User: The target is pyridoxamine 5'-phosphate oxidase from Chloroflexota.

Target sequence: MVNKRKVIELSHVEIQNLLRTERVLQVASINKDGTPHLAPMWFVLEEDDSLVFTTYGRSQKVKNLERDPRVTLLVECGEMYDELRGVAIDGVAEIVRDPSQTANVMELTRLKDLGLGLKREPSNKTKTELPPAAYKRVVVRVFPKRYRSWDHSKI

Starting minibinder: MAISQEAIDAIDNAKTPEEVVNAAVEIMKQAEAAFGDPTAVPGPSQLSDAAKRMTDEELEEFKAIVEERYAAGEISEDYKDELLYVYWAYVGR

This is the structural model for those sequences.
């Protein structure tokens, strides 16, 4: 008997493609009392398979991840049952407090949203100033440990 | 719902820089209330789409309105900085 969970799993390449095309991940962190905290964030997939997003530095998720770096991410899409695809990722978060790295991830996230990819730079920006928001946001970098995926078109 | 349909409709249908500012502030307030983070989605996506519709002249007007409201104490420095990132990111695109 074929295990249907393995048959409908996404390959590594399919996971990368999903993460490059979907804009939003749900980020789950652990509150001090053990209850989950959930928030939707835009994100970028890095070449080393880490996932990055910026977030408000004083947010609850940053407090949670600084205390306990265990994180679960969810990316999914589809409306009809036979179109549903997704991946849940268990990982470890790193908080990076560096305005230059923050500004870079903010720009990569914007370029992804515009469909311009990670390799384009805005041609008219000065490089001597960072946007003020980059001083108030932090980078969250997630190193994946475990993937759980599905693609109902493979049923 | 974390972000109301009225807030989504307001930013999607905004015709002027002032309307974009008003709708964006409301979205950020709702995101902050729901998630403790005024930068949580879907707010940024709608704001990016609104920014793409603005000319450089309209983006200058947007910037001036944001600065004026901050100077008047109507929005926080954090909200000012997030809205001015839109100007910074899209002017001269």
């Amino acid at each position: 008997m074929v295990n249907k969970r393995k048959v409908i799993e996404l390959s590594h390449v399919e996971i990368q493609n999903l993460l490059r095309t979907e804009r939003v991940l749900q980020v789950a962190s652990i509150n001090k009392d053990g209850t989950p905290h959930l928030a939707p964030m835009w994100f970028v997939l890095e070449e080393d398979d880490s996932l990055v997003f910026t977030t408000y530095g004083r947010s609850q998720k940053v407090k949670n991840l600084e205390r306990d770096p265990r994180v679960t991410l969810l990316v999914e899409c589809g409306e009809m049952y036979d179109e549903l695809r997704g991946v849940a990722i268990d990982g470890v978060a790193e908080i990076v407090r560096d305005p230059s790295q923050t500004a870079n991830v903010m720009e990569l996230t914007r370029l992804k949203d515009l469909g311009l990819g990670l390799k384009r730079e805005p041609s008219n920006k000065t490089k001597t100033e960072l946007p003020p928001a980059a001083y108030k946001r932090v980078v969250v970098r997630v190193f994946p440990k475990r993937y759980r995926s599905w693609d109902h078109s493979k049923i | 719902m974390a972000i109301s349909q009225e807030a989504i409709d307001a930013i999607d249908n905004a015709k002027t820089p002032e309307e974009v500012v008003n709708a964006a502030v409301e979205i950020m307030k709702q995101a902050e209330a729901a998630f403790g983070d005024p930068t949580a989605v879907p707010g940024p996506s709608q704001l990016s789409d609104a920014a793409k519709r603005m000319t450089d002249e309209e983006l200058e007007e947007f910037k001036a309105i944001v600065e004026e409201r901050y100077a008047a104490g109507e929005i926080s420095e954090d909200y000012k900085d997030e809205l001015l990132y839109v100007y910074w990111a899209y002017v001269g695109r």

Reply: All structures and outcomes here are computed predictions, with nothing measured in a lab.

User: What does D37E+K52Y+Y85I+A89L do to the binder?

Reply: It is predicted to be very damaging. In the starting binder, D37 hydrogen-bonds to target T55 and Y56 and forms a salt bridge with target K61, while the other three rest against target M106, R110, L114 and P131. The candidate cannot be placed reliably, and no single swap can be blamed.

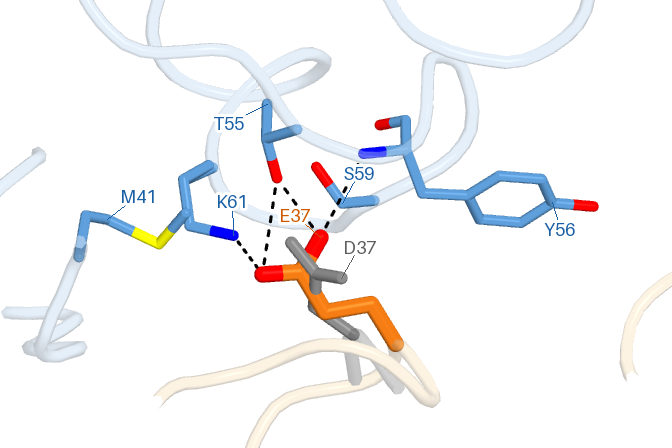
D37E near target T55, Y56 and K61, with the old side chain gray, the new one orange and target residues blue. Dashes in these pictures mark polar contacts in a single prediction; a bond that most other predictions lack is treated as absent in the text.

User: What about T39I+W88E?

Reply: This scores above the start and becomes the best design so far. Binder T39 touches only target R137, whereas I39 also reaches target M41, T55 and Y56. Binder position 88 gives up its packing against target P131. Fuller hydrophobic packing at 39 is a plausible cause, though neither swap is tested alone.

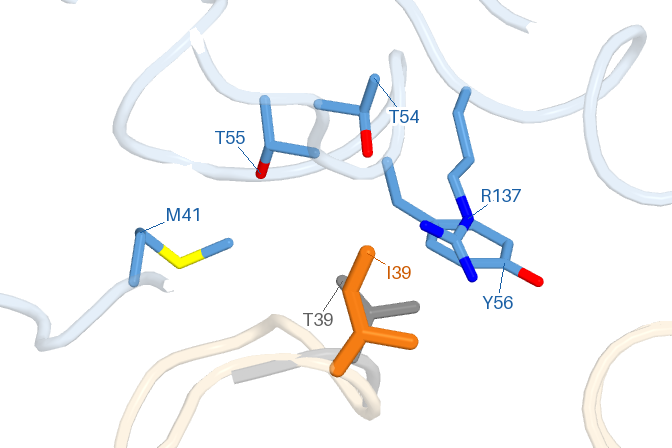
T39I among target M41, T55, Y56 and R137.

User: And I39D+V41P+K52R on that design?

Reply: It is expected to hurt badly. Binder D39 gains a salt bridge to target R137 but sheds the isoleucine's other contacts. Proline at 41, having no backbone NH, loses the hydrogen bond to target P40, and binder R52 drops the salt bridge to target D113.

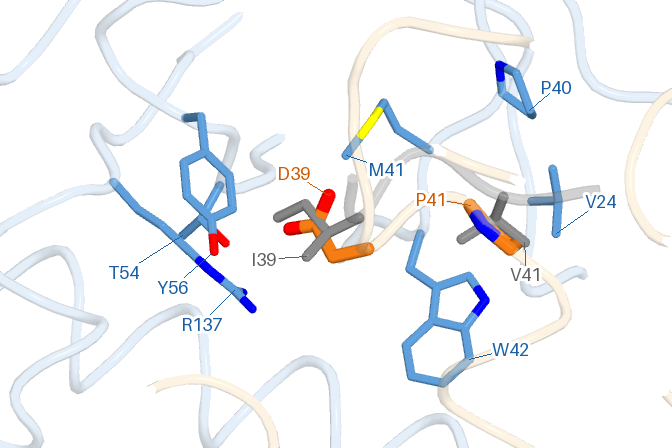
V41P and I39D beside target P40, Y56 and R137.

User: How does F35Y+S45Q fare?

Reply: It is predicted to be tolerated, without gain, and is not kept. Either ring at binder 35 lies against target A39 and P40. Binder Q45 still meets target W42 but lacks serine's hydrogen bond to target R23.

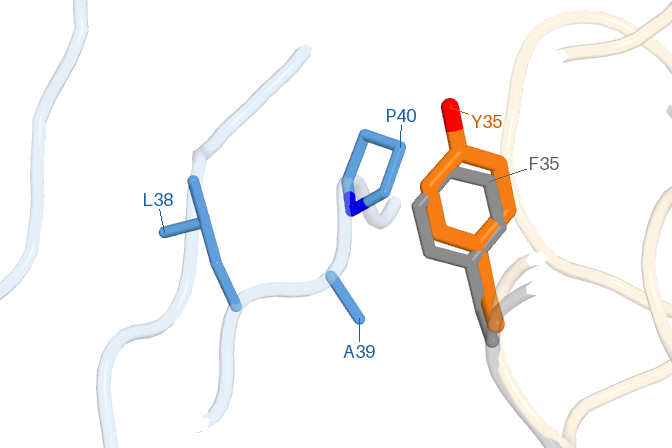
F35Y beside target A39 and P40.

User: What happens with E77M+D81M+Y90N?

Reply: The candidate scores far below the best design so far. It removes two acids that pair with target K136 and a tyrosine that hydrogen-bonds to target D113. Its placement is uncertain, but the lost charge pairing may matter.

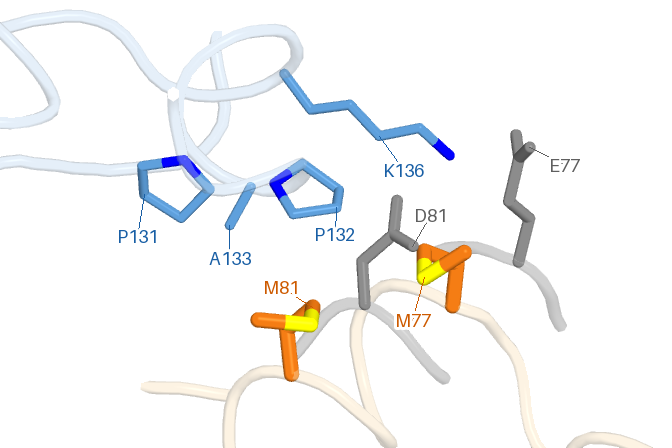
D81M and E77M near target P132, A133 and K136.

User: And I11L+A34Q+K52R+E77D?

Reply: These swaps are predicted to be harmless, but are not carried forward. Binder positions 11 and 34 make no lasting target contact. Binder R52 and D77 preserve their charges and their salt bridges to target D113 and K136. New bridges to target R120 and K125 bring no evident benefit.

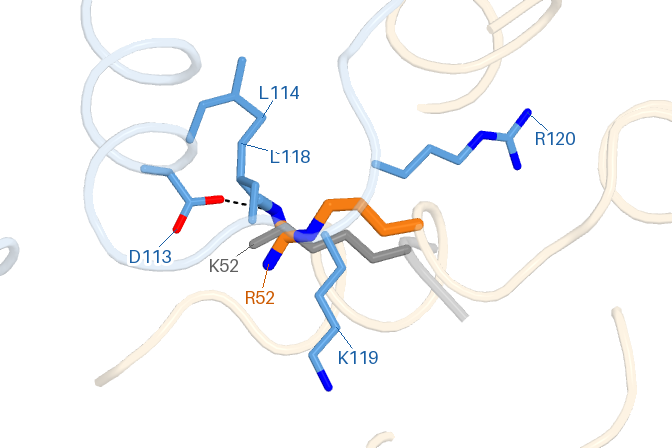
K52R near target D113 and L114.

User: What about D37Y+I39V+E82A?

Reply: It is predicted to be very harmful. Binder D37 and E82 normally pair with target K61 and R137 and hydrogen-bond to target T55 and Y56. Both charges vanish, and the side chain at 39 shrinks. No dependable arrangement emerges, so the new contacts are unknown.

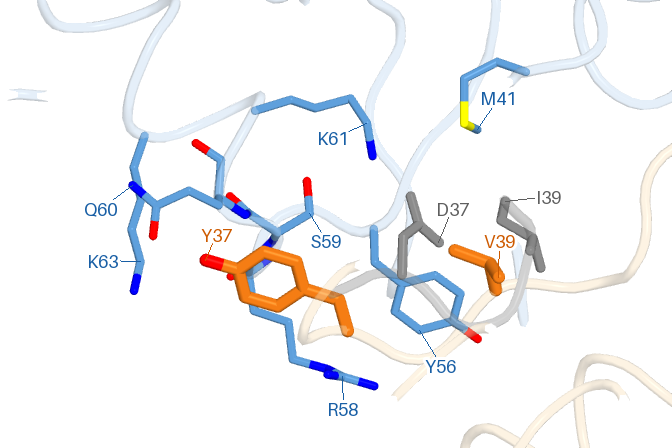
D37Y and I39V laid onto the earlier design's pose, near target Y56, S59 and K61.

User: How about P38M+V41W?

Reply: This pair is expected to hurt greatly. Binder M38 still meets target Y56, but W41 loses valine's packing against target V24, P40 and W42, along with the backbone hydrogen bond. The binder shifts, suggesting that tryptophan is too bulky here.

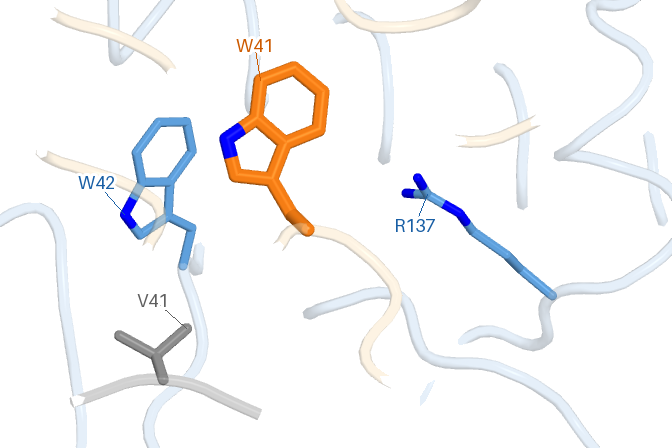
V41W near target W42 and R137, with the old binder laid onto the new pose.

User: And F35Y+V41A+P44I?

Reply: It is predicted to be advantageous and becomes the best design so far. Binder A41 keeps its contact with target V24 and its backbone bond to target P40, while binder Y35 and I44 keep their predecessors' partners. Isoleucine may cover target W42 better than proline, but the contacts do not single out a cause.

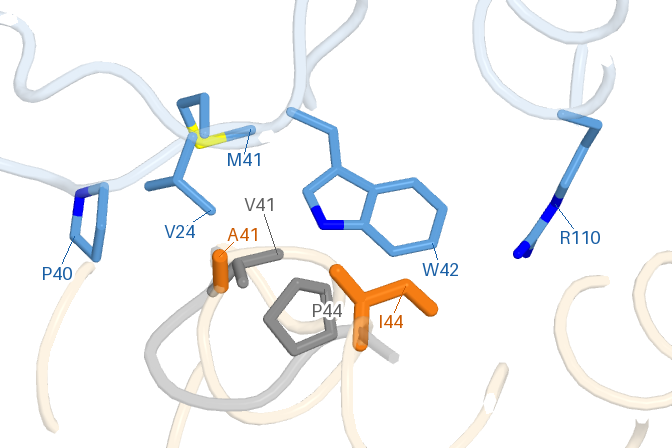
V41A and P44I beside target V24, P40 and W42.

User: What does P42D+Q46F do?

Reply: It scores about level and is set aside. Binder D42 leans on target P40 as the proline does, and neither side chain at binder 46 holds a target contact.

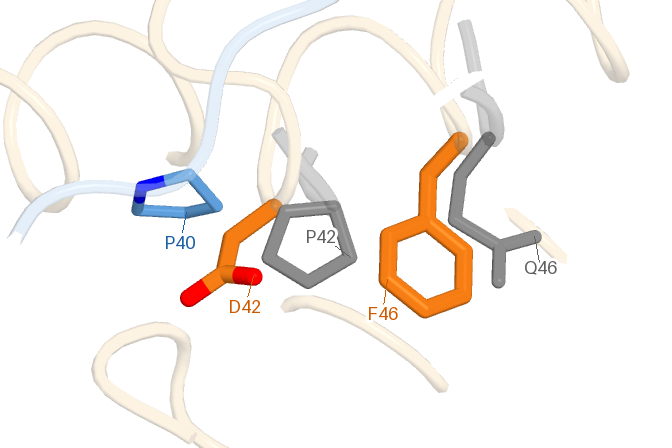
P42D and Q46F with target P40.

User: What about I27L+S45Q+S48A?

Reply: The swaps are predicted to be tolerated, leaving the best design so far unchanged. Binder Q45 and A48 still touch target W42, but the serines' hydrogen bonds to target W42 and D113 disappear, so those bonds seem dispensable. Binder 27 stays off the interface.

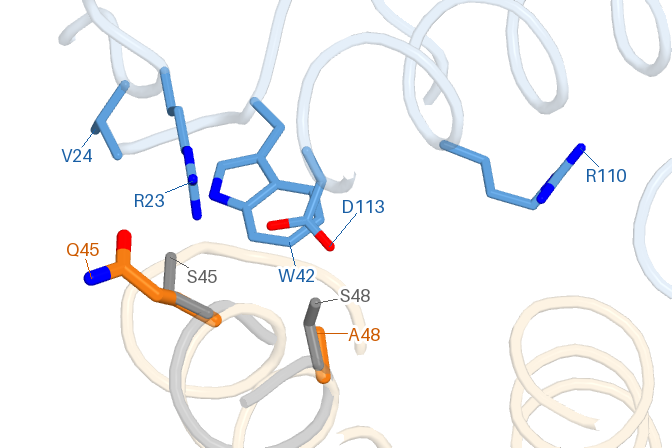
S45Q and S48A near target W42 and D113.

User: And I39T+P42D+R69Q?

Reply: It is expected to make little difference and is not kept. Binder T39 loses target M41 but retains target Y56 and R137. Binder D42 only grazes target P40, and 69 has no steady partner. Restoring threonine without evident cost weakens the case that isoleucine alone explains the earlier gain.

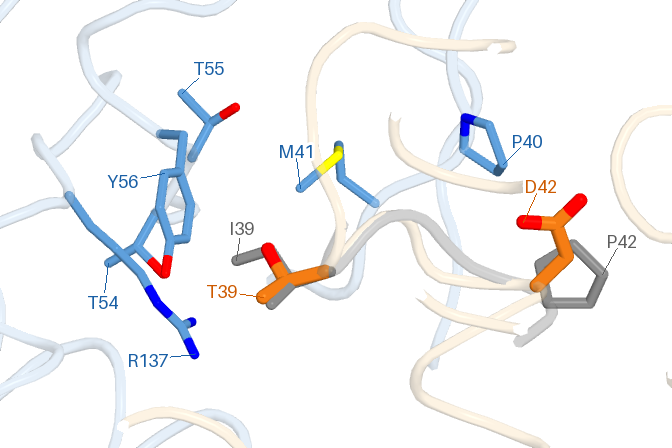
I39T and P42D near target P40, M41, Y56 and R137.

User: How does D12N+M28L+S45Q+S48A fare?

Reply: It is predicted to be helpful, and all four swaps carry forward. Binder Q45 rests on target W42, while A48 only brushes target W42 and D113. Elsewhere, binder I39 and A41 regain target T55 and W42. The same serine swaps give no gain alongside I27L, so binder N12 or L28 may act indirectly, though neither has a steady target contact to explain it.

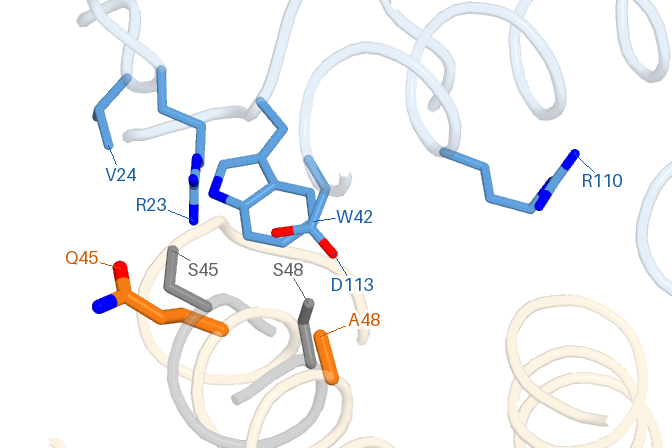
S48A and S45Q near target W42 and D113.

User: What happens with K52R+E82V+E88W?

Reply: The candidate scores far below the best design so far. Binder V82 loses glutamate's salt bridge to target R137 and hydrogen bond to target Y56, and the loop at binder 37 and 39 also loses contacts. Binder R52 still pairs with target D113, and W88 gains target R110, K125 and K127. Losing the acid at 82 is the likeliest cause.

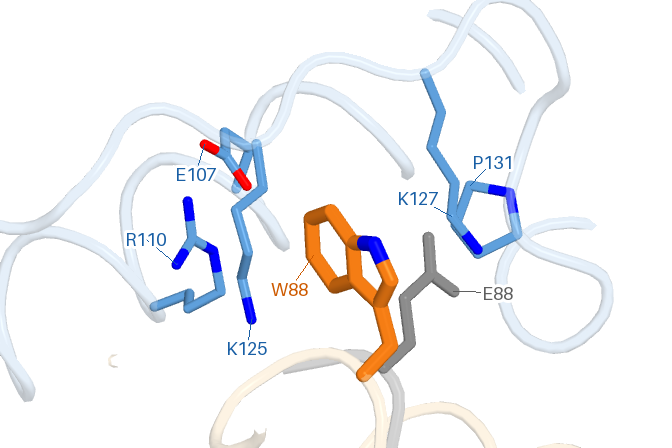
E88W near target R110, K125 and K127.

User: And P38F+A89R?

Reply: It is predicted to be severely damaging. Binder R89 keeps its contacts with target R110 and adds a salt bridge to target D113. However, binder positions 38 and 39 both leave target Y56, which may outweigh that gain.

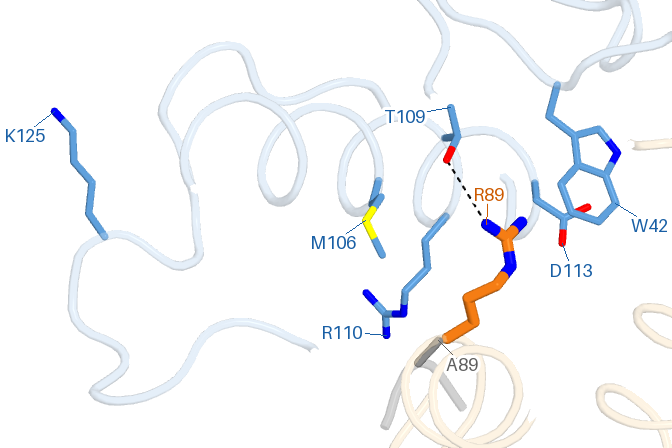
A89R near target W42, R110 and D113.

User: How about A48Y+V91N?

Reply: This is expected to hurt. Binder Y48 packs against target W42 more fully than alanine, while N91 loses valine's faint contact with target K125. Binder E77 also stops packing against target K136. These small changes do not clearly explain the decline.

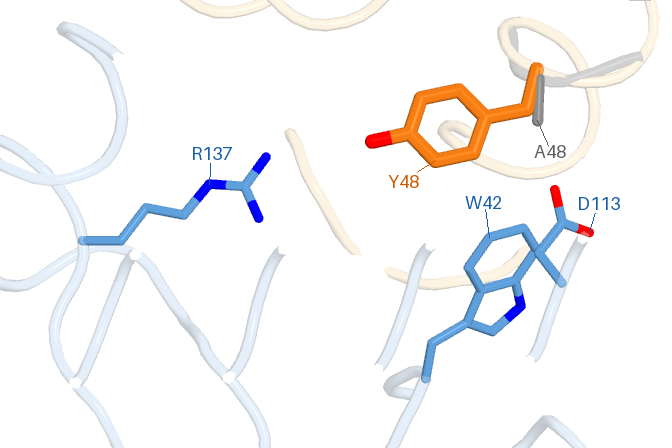
A48Y near target W42 and D113.

User: What about E32L+G36L+I39V+D81E?

Reply: It is predicted to be very harmful. The swaps remove binder E32's salt bridge to target R58, replace a flexible loop glycine beside target S59, shrink residue 39 and lengthen an acid paired with target K136. With no trustworthy placement, the cause stays unresolved.

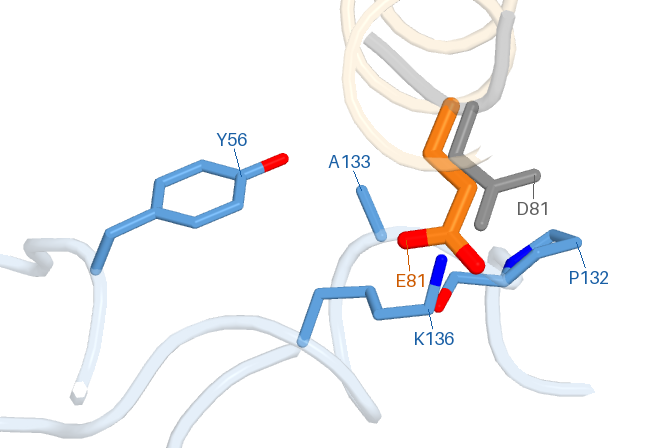
D81E laid onto the earlier design's pose, near target P132, A133 and K136.

User: Which design is best overall, and what does this target want?

Reply: The best carries D12N+M28L+F35Y+T39I+V41A+P44I+S45Q+S48A+W88E. It scores far above the start, and its interface is confidently predicted.

Final sequence: MAISQEAIDAINNAKTPEEVVNAAVEILKQAEAAYGDPIAAPGIQQLADAAKRMTDEELEEFKAIVEERYAAGEISEDYKDELLYVYEAYVGR

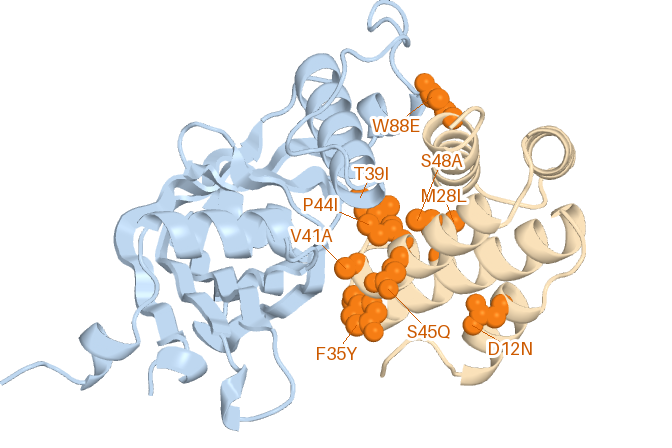
The final complex, with the target pale blue, the binder pale orange and side chains that differ from the start as orange spheres.

The predictions favor acids facing the target's basic residues: binder E32, D37 and E82 meet target R58, K61 and R137 respectively, while binder E77, D78 and D81 surround target K136. In the binder loop, they favor proline at 38 and isoleucine or threonine at 39, against target Y56.

Around target P40 and W42, they favor a binder with an aromatic ring at 35, a small residue with a free backbone NH at 41, and a nonpolar side chain at 44. Binder Y85, A89 and Y90 complete the interface along target M106, R110 and D113, while binder 42, 45 and 46 appear permissive.

Since the swaps come in groups, these preferences are inferences. The predictions argue against neutralizing the acids, adding bulk at binder 38, 41 or 48, putting proline at 41, or trading the loop's fit for extra contacts elsewhere.